Substitutions in a nanobody against a single-stranded DNA-binding protein

The target is single-stranded DNA-binding protein from Hyphomicrobiales: MSIRNCAEFHIIGNVANIAKLEKVTKVTIAANLRTKKNNNWEDDPHFNTVNIWDKADREYIDGHIQKGDLVRAIGRVRESSYQDANGEKHYVVDLHAKDFARLAKKGE

The starting nanobody, numbered sequentially like the target, is: QVQLQESGGGLVQAGSSLRLACAATGSNFPQLDLGWYRQAPGKQRGMVAIILVAGDTSYADSVKGRFTISRDNAKNTVYLQMNSLKPEDTATYYCHALEGGVSGGEFYFREYWGQGTQVTVSS

Backbone model:
Amino acid sequence: MSIRNCAEFHIIGNVANIAKLEKVTKVTIAANLRTKKNNNWEDDPHFNTVNIWDKADREYIDGHIQKGDLVRAIGRVRESSYQDANGEKHYVVDLHAKDFARLAKKGE
Amino acid sequence: QVQLQESGGGLVQAGSSLRLACAATGSNFPQLDLGWYRQAPGKQRGMVAIILVAGDTSYADSVKGRFTISRDNAKNTVYLQMNSLKPEDTATYYCHALEGGVSGGEFYFREYWGQGTQVTVSS
Repeated sequence: MSIRNCAEFHIIGNVANIAKLEKVTKVTIAANLRTKKNNNWEDDPHFNTVNIWDKADREYIDGHIQKGDLVRAIGRVRESSYQDANGEKHYVVDLHAKDFARLAKKGE
Repeated sequence: QVQLQESGGGLVQAGSSLRLACAATGSNFPQLDLGWYRQAPGKQRGMVAIILVAGDTSYADSVKGRFTISRDNAKNTVYLQMNSLKPEDTATYYCHALEGGVSGGEFYFREYWGQGTQVTVSS
């Protein structure tokens, strides 16, 4: 058997924000990395926004997920690019959720 | 701060077409999720169409096949092409933008709305 082509993401982190649009819910997940700055270790949060289109997942999130919860999101990653008016190339990434789960409530 | 300005509304006959435009200033436009919403008298404001940063779109069932949302990142403008207009499409149409950002180590979303443009479709 051949392996199907795949471009996926797996994110585990804490919910930083939730934006509810009518047909899509956007969950921003923080992966907090520590960095060394001036001989001190500091928090370095890395944010990724995951788009949830599935109605059942959106209803679950609406009823159960809050800022601070530890979650896992798995899904498809897609990159695109555009040129601005100065001809400079910029990149845009879409993280489309296929699987979303809470791993722990805030403070647990 | 993002400012949104709609244009292209007016009074038209049923079956006609209109193209709405929304120009954005003060923003990183290609990183905005954009949308058109409408509000008829006595009704709540409802989604008409959205176009996300990566280009994915979604439409209200009542406009599928007749309306098309598009964005032009070089002109900082989002459009709504409205074909086969019906009297029930009569409403004030609002441009919407959703901006994600980081301030003070925290992530936020901000919503921006235009002032609205009137579309009136006569039978």

All structures and binding outcomes here are computed, and none has been tested experimentally.

Do P30A, D33N and L98G make a stronger binder, a weaker one, or no change? Prediction: much weaker. The variant has no reliable modelled pose. In the starting design, Pro30 rests on the target's Tyr82, Asp33 forms a salt bridge with target Lys26, and Leu98 lies against target Leu21 and Lys26. Removing both the charge and the leucine probably leaves Lys26 poorly held.

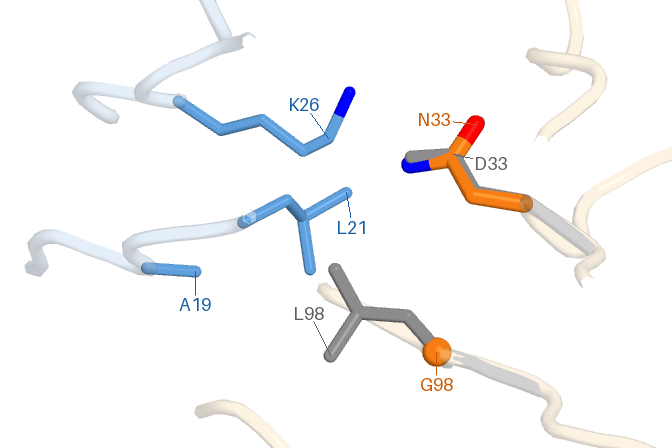
D33N and L98G, overlaid on the earlier pose near target Leu21 and Lys26, with old side chains gray, new ones orange and target residues blue. Throughout, dashed lines are the polar contacts of just the one model drawn; only those that persist from model to model count as bonds in the text.

Keep or cut P30A, L52T and F109Y? Prediction: cut; binding worsens greatly. No dependable pose emerges. The nanobody's Leu52 covers target Val24 and Trp53, while its Phe109 meets target Asn17, Ala19 and Lys26. Added hydroxyls may suit these largely nonpolar contacts poorly.

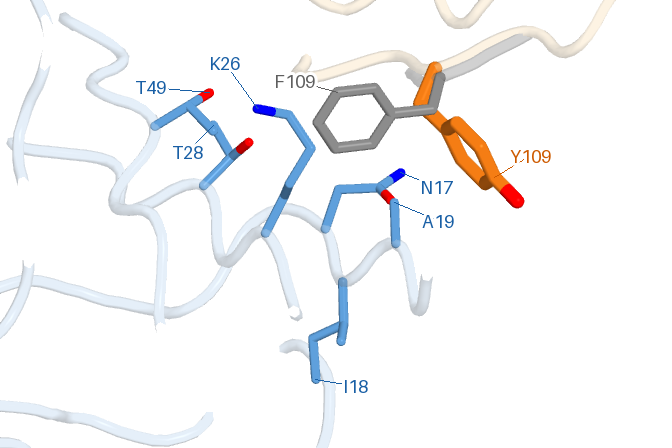
F109Y, overlaid on the earlier pose near target Asn17, Ala19 and Lys26.

What would you expect from P30L, D33G and Y108R? Prediction: much weaker binding. The nanobody cannot be placed with confidence. Its Tyr108 only grazes target Asn17, so the clearer suspect is again the loss of Asp33's charge beside target Lys26.

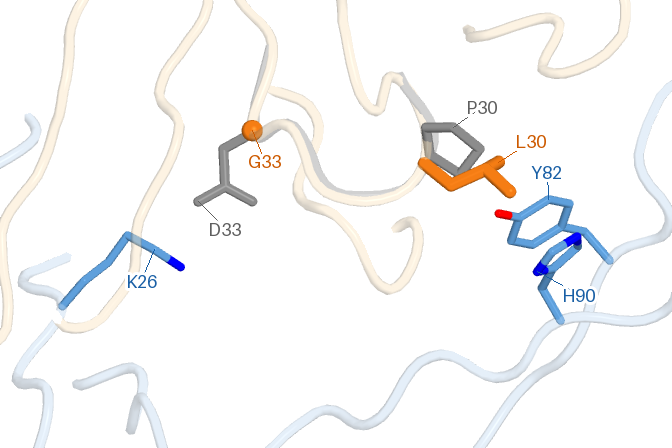
D33G and P30L, overlaid on the earlier pose near target Lys26 and Tyr82.

Stronger, weaker or unchanged with P30D, F107N and Y108D? Prediction: much weaker. The pose becomes uncertain. The nanobody's Phe107, in CDR3, contacts target Asn17, Thr28 and Phe47 and makes a backbone hydrogen bond to Asn17. Replacing neighboring aromatics with polar groups may disturb this loop.

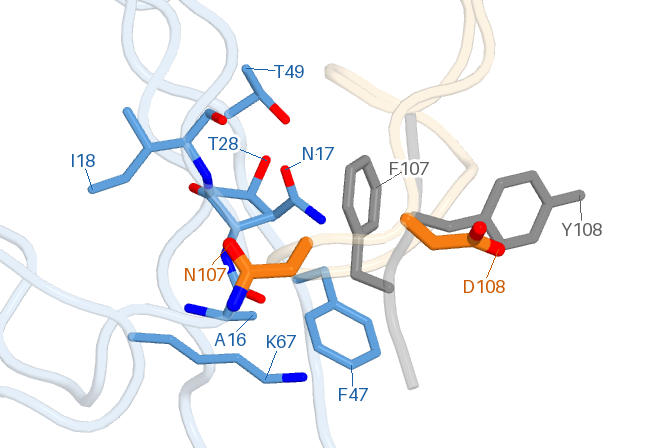
F107N and Y108D, overlaid on the earlier pose near target Asn17, Thr28 and Phe47.

What is the call on L52E, D56S and G105I? Prediction: cut; binding falls sharply. No convincing complex forms. The step puts a charge where Leu52 meets target Val24 and Trp53, removes Asp56's salt bridge to target Arg78, and enlarges a glycine that skims target Pro45 and Phe47. Any of these could hurt.

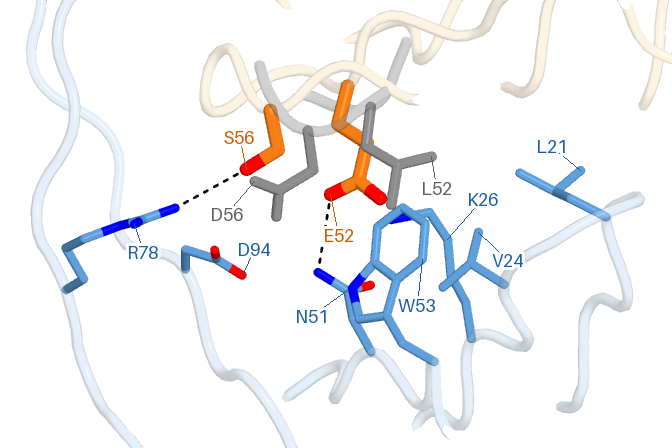
L52E and D56S near target Val24, Trp53 and Arg78.

What should happen with D33G and F107I? Prediction: far weaker binding. The pose is again unresolved. Isoleucine keeps nanobody position 107 hydrophobic, but glycine cannot pair with target Lys26. Repeated losses with Asp33 replaced suggest its salt bridge matters, although it never changes alone.

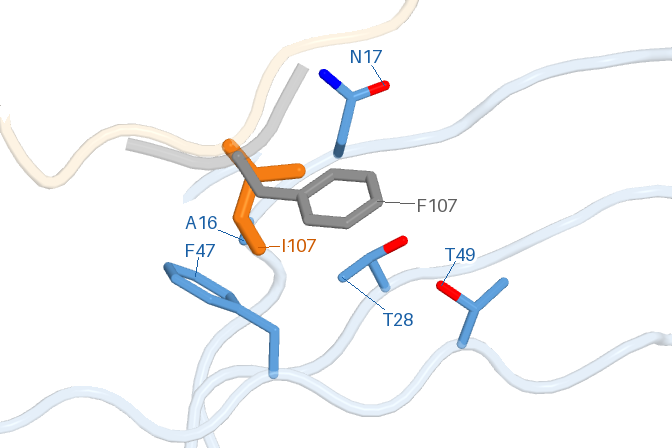
F107I, overlaid on the earlier pose near target Thr28 and Phe47.

Which bin suits Q31M with F107S: stronger, weaker or unchanged? Prediction: much stronger. In CDR1, Gln31 only brushes target Tyr91 and Val92, whereas methionine settles against Tyr82 and Val92, plausibly a better match for that nonpolar surface. Ser107 loses the packing against target Asn17 but keeps the backbone bond and the Thr28 and Phe47 contacts. The nanobody's Leu98 also reaches target Ala19. This pair becomes the current lead.

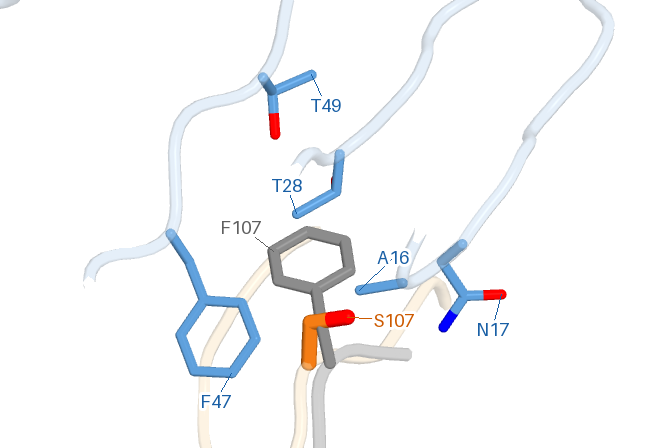
F107S near target Asn17, Thr28 and Phe47.

Keep or cut N28I and S107F? Prediction: cut; binding worsens greatly. Nanobody Asn28 grazes target Tyr82, while isoleucine finds no lasting partner. Phe107 has the same partners as serine, but Leu98 loses target Ala19. The restored ring may shift CDR3, though these small contact changes hardly explain so large a drop.

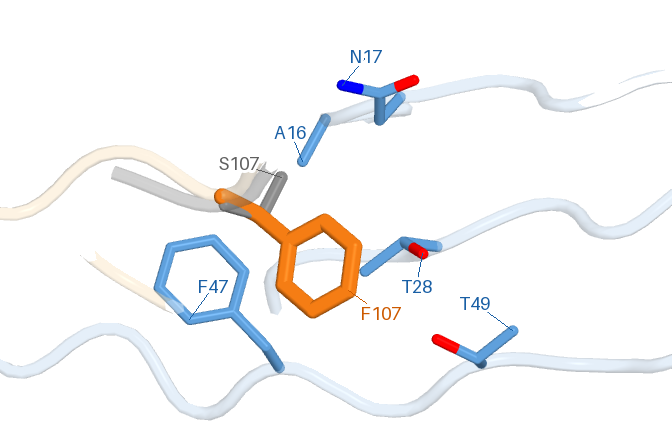
S107F near target Asn17, Thr28 and Phe47.

What would you expect from M31F and A54E? Prediction: weaker binding. Phenylalanine only skims target Tyr82 and His90, giving up methionine's fit against Tyr82 and Val92. Glu54 gains a hydrogen bond to target Asn51, but brings negative charge to alanine's spot against target Asp94. Repulsion and looser packing may outweigh that bond and a new contact between nanobody Asn73 and target Tyr82.

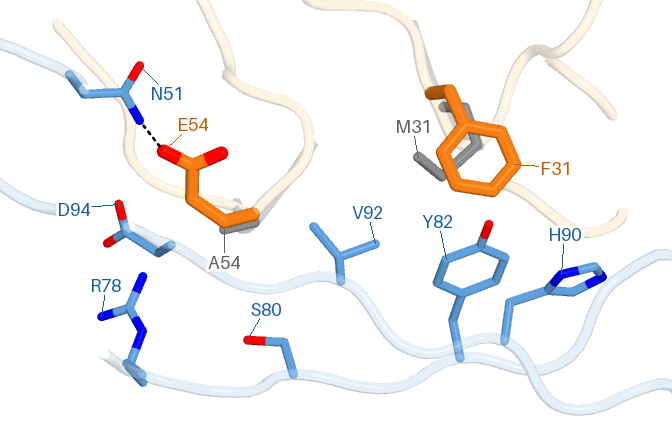
A54E and M31F near target Asn51, Tyr82, Val92 and Asp94.

Do D56S and L98I strengthen binding, weaken it, or leave it alone? Prediction: much weaker. No trustworthy pose remains. In the current lead, Asp56 touches target Trp53 and pairs with Arg78, while Leu98 spans target Ala19, Leu21 and Lys26. Serine drops the charge, and isoleucine's earlier branching may fit leucine's space poorly.

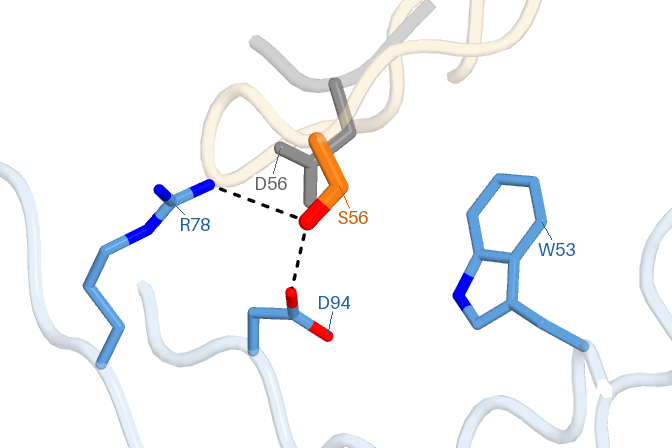
D56S near target Trp53, Arg78 and Asp94.

What is the call on Y59W and L98R? Prediction: cut; binding falls steeply. The model cannot settle on a placement. Nanobody Tyr59 bonds to target Lys23 through the backbone, which tryptophan could in principle preserve. Arginine looks more suspect, bringing positive charge beside target Lys26.

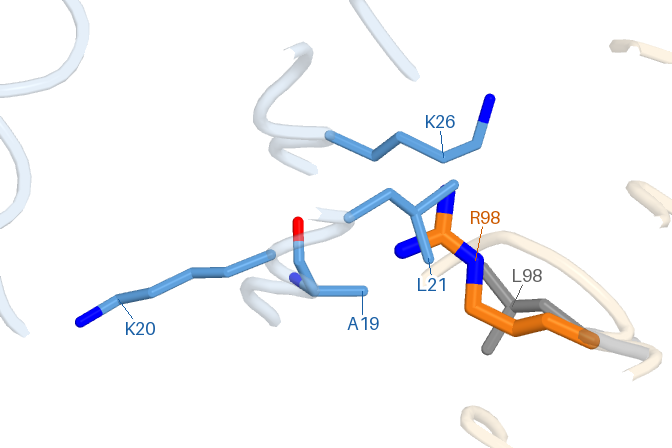
L98R, overlaid on the earlier pose near target Ala19, Leu21 and Lys26.

What should happen with P30V, M31K and D56S? Prediction: weaker binding. Val30 leaves target Tyr82 and merely brushes His90 and Val92. Lys31 loses methionine's contacts, and Ser56 only grazes target Trp53, Arg78 and Asp94. A new backbone bond from nanobody Ala54 to target Tyr82 apparently cannot compensate. Because a pose survives, D56S alone probably does not explain the earlier collapses.

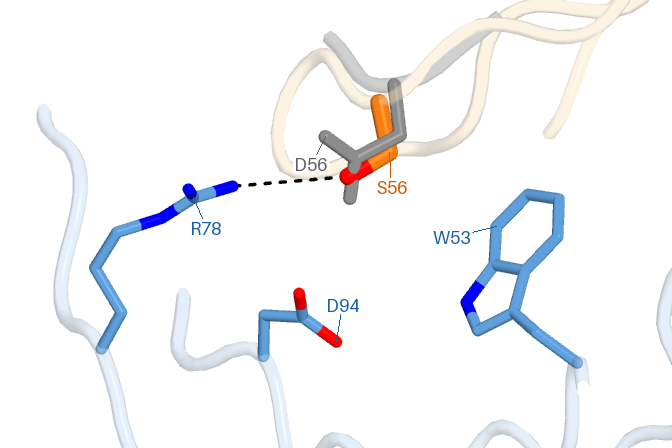
D56S beside target Trp53, Arg78 and Asp94.

Stronger, weaker or unchanged with T57S, Y59W and L98S? Prediction: much weaker. The complex is poorly defined. Nanobody Thr57 has no persistent target partner, while serine at 98 removes nonpolar bulk beside target Ala19 and Leu21. That points to Leu98, although the recurring Y59W could share responsibility.

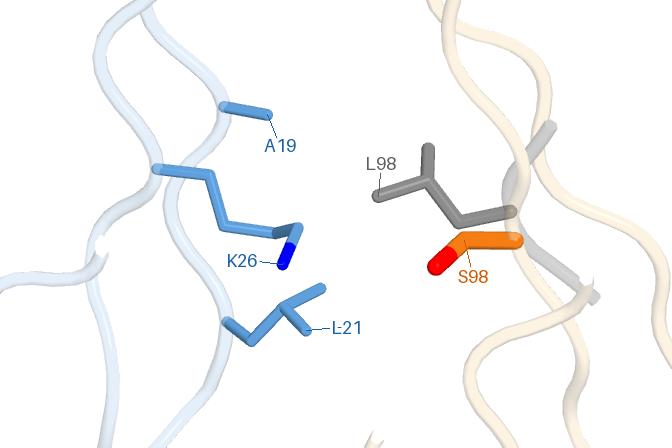
L98S near target Ala19, Leu21 and Lys26.

Keep or cut P30A, S107Y and E111D? Prediction: keep; binding improves. Ala30 retains proline's contact with target Tyr82, which gains nanobody Asn73 as a partner and loses Met31. Tyr107 keeps serine's backbone bond to target Asn17 and its contacts with Thr28 and Phe47. Neither acid at 111 engages the target consistently. The contacts do not explain the gain, but all three substitutions carry forward into the current lead.

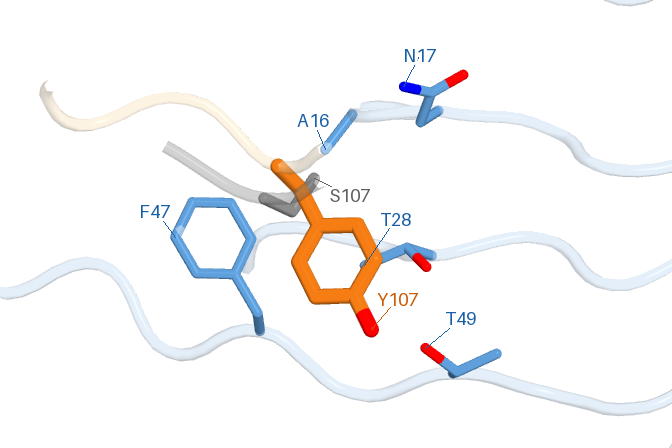
S107Y near target Asn17, Thr28 and Phe47.

What would you expect from A54G, D56G and Y107F? Prediction: much weaker binding. Gly54 loses alanine's backbone bond to target Ser80 and its packing against Asp94. Gly56 loses the salt bridge to target Arg78 and only skims Trp53. The glycines may also loosen CDR2. Phe107 keeps tyrosine's contacts, so any cost of removing the hydroxyl is unclear.

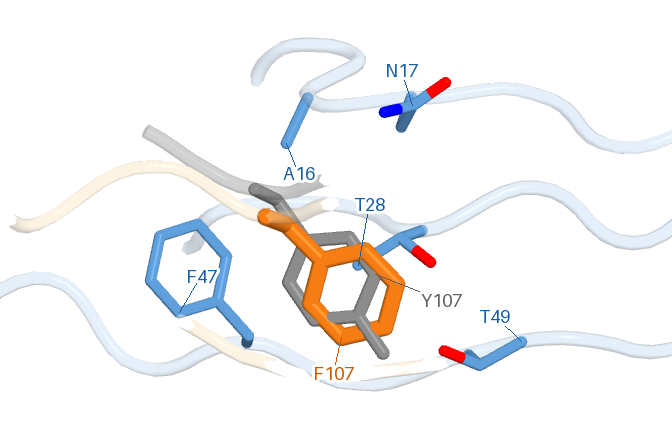
Y107F near target Asn17, Thr28 and Phe47.

Which bin suits D56Y with E106D: stronger, weaker or unchanged? Prediction: much weaker. No credible pose is found. Tyrosine replaces the acid facing target Arg78 with a bulky neutral ring. Aspartate keeps Glu106's charge but may be too short for its salt bridge to target Lys67.

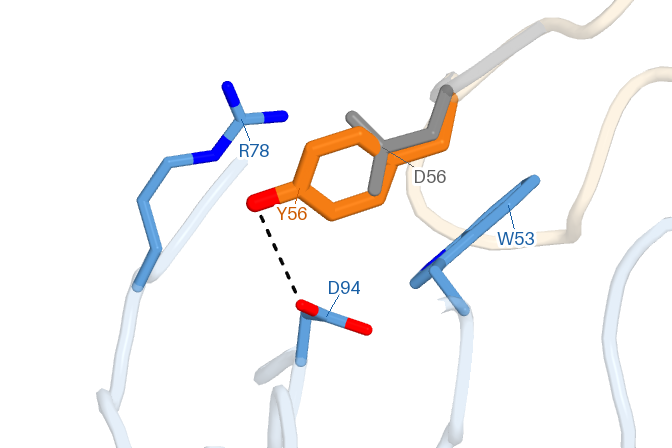
D56Y near target Trp53, Arg78 and Asp94.

Keep, cut or indifferent for A30F, V53A and D56H? Prediction: indifferent; binding is about flat. Phe30 moves from target Tyr82 to His90, and Ala53 trades packing against target Val92 for a backbone bond to Tyr82, which Ala54 also gains. His56 keeps target Trp53 and hydrogen bonds to both Arg78 and Asp94, replacing aspartate's mix of attraction and repulsion. Meanwhile, Met31 loses target Val92 and Leu52 loses target Val24. Gains and losses seem to cancel, and the current lead stays.

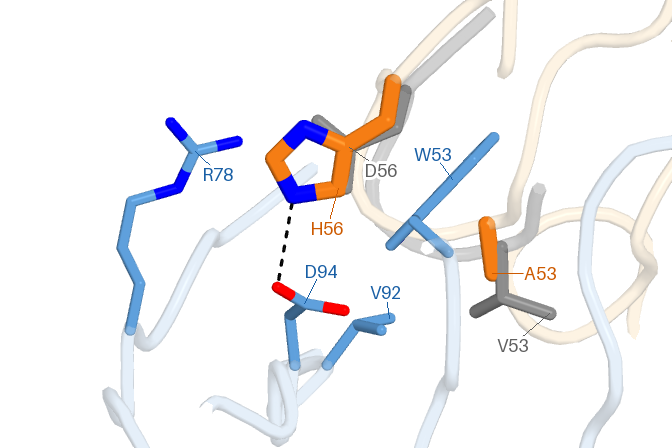
D56H and V53A near target Trp53, Arg78, Val92 and Asp94.

The best design carries P30A, Q31M, F107Y and E111D. It has a confidently modelled interface and is predicted to bind far better than the start: QVQLQESGGGLVQAGSSLRLACAATGSNFAMLDLGWYRQAPGKQRGMVAIILVAGDTSYADSVKGRFTISRDNAKNTVYLQMNSLKPEDTATYYCHALEGGVSGGEYYFRDYWGQGTQVTVSS

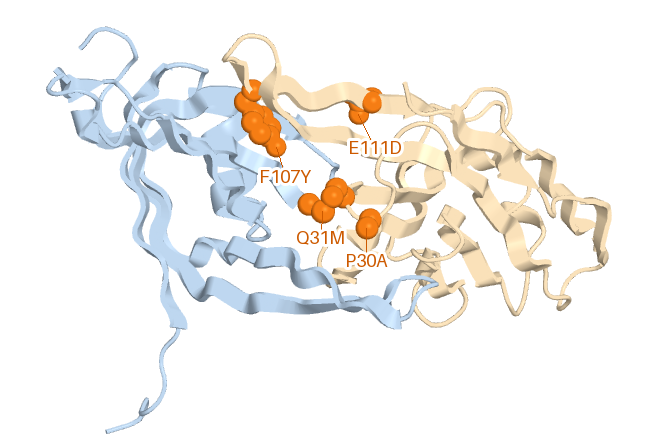
The final complex, with the target pale blue, the nanobody pale orange and side chains that differ from the start as orange spheres.

So what does this target want? Every step combines substitutions, so preferences at single positions are inferences. The predictions favor acids facing its basic residues: nanobody Asp33 at target Lys26, a full-length Glu106 at Lys67, and Asp56 at Arg78, where a hydrogen-bonding histidine also seems tolerated.

They favor nonpolar side chains between those anchors: Met31 against target Val92, Leu52 against Val24 and Trp53, Leu98 across Ala19, Leu21 and Lys26, and Phe109 against Asn17 through Ala19. Small alanines suit position 30, by target Tyr82, and position 54, by Asp94. At 107, over target Thr28 and Phe47, the improved designs carry serine or tyrosine, both hydroxyl-bearing, and keep the backbone bond to Asn17.

The predictions argue against removing Asp33's charge, replacing Leu98, making position 52 polar, putting lysine or phenylalanine at 31, adding an acid at 54 beside target Asp94, or trimming positions 54 and 56 to glycine.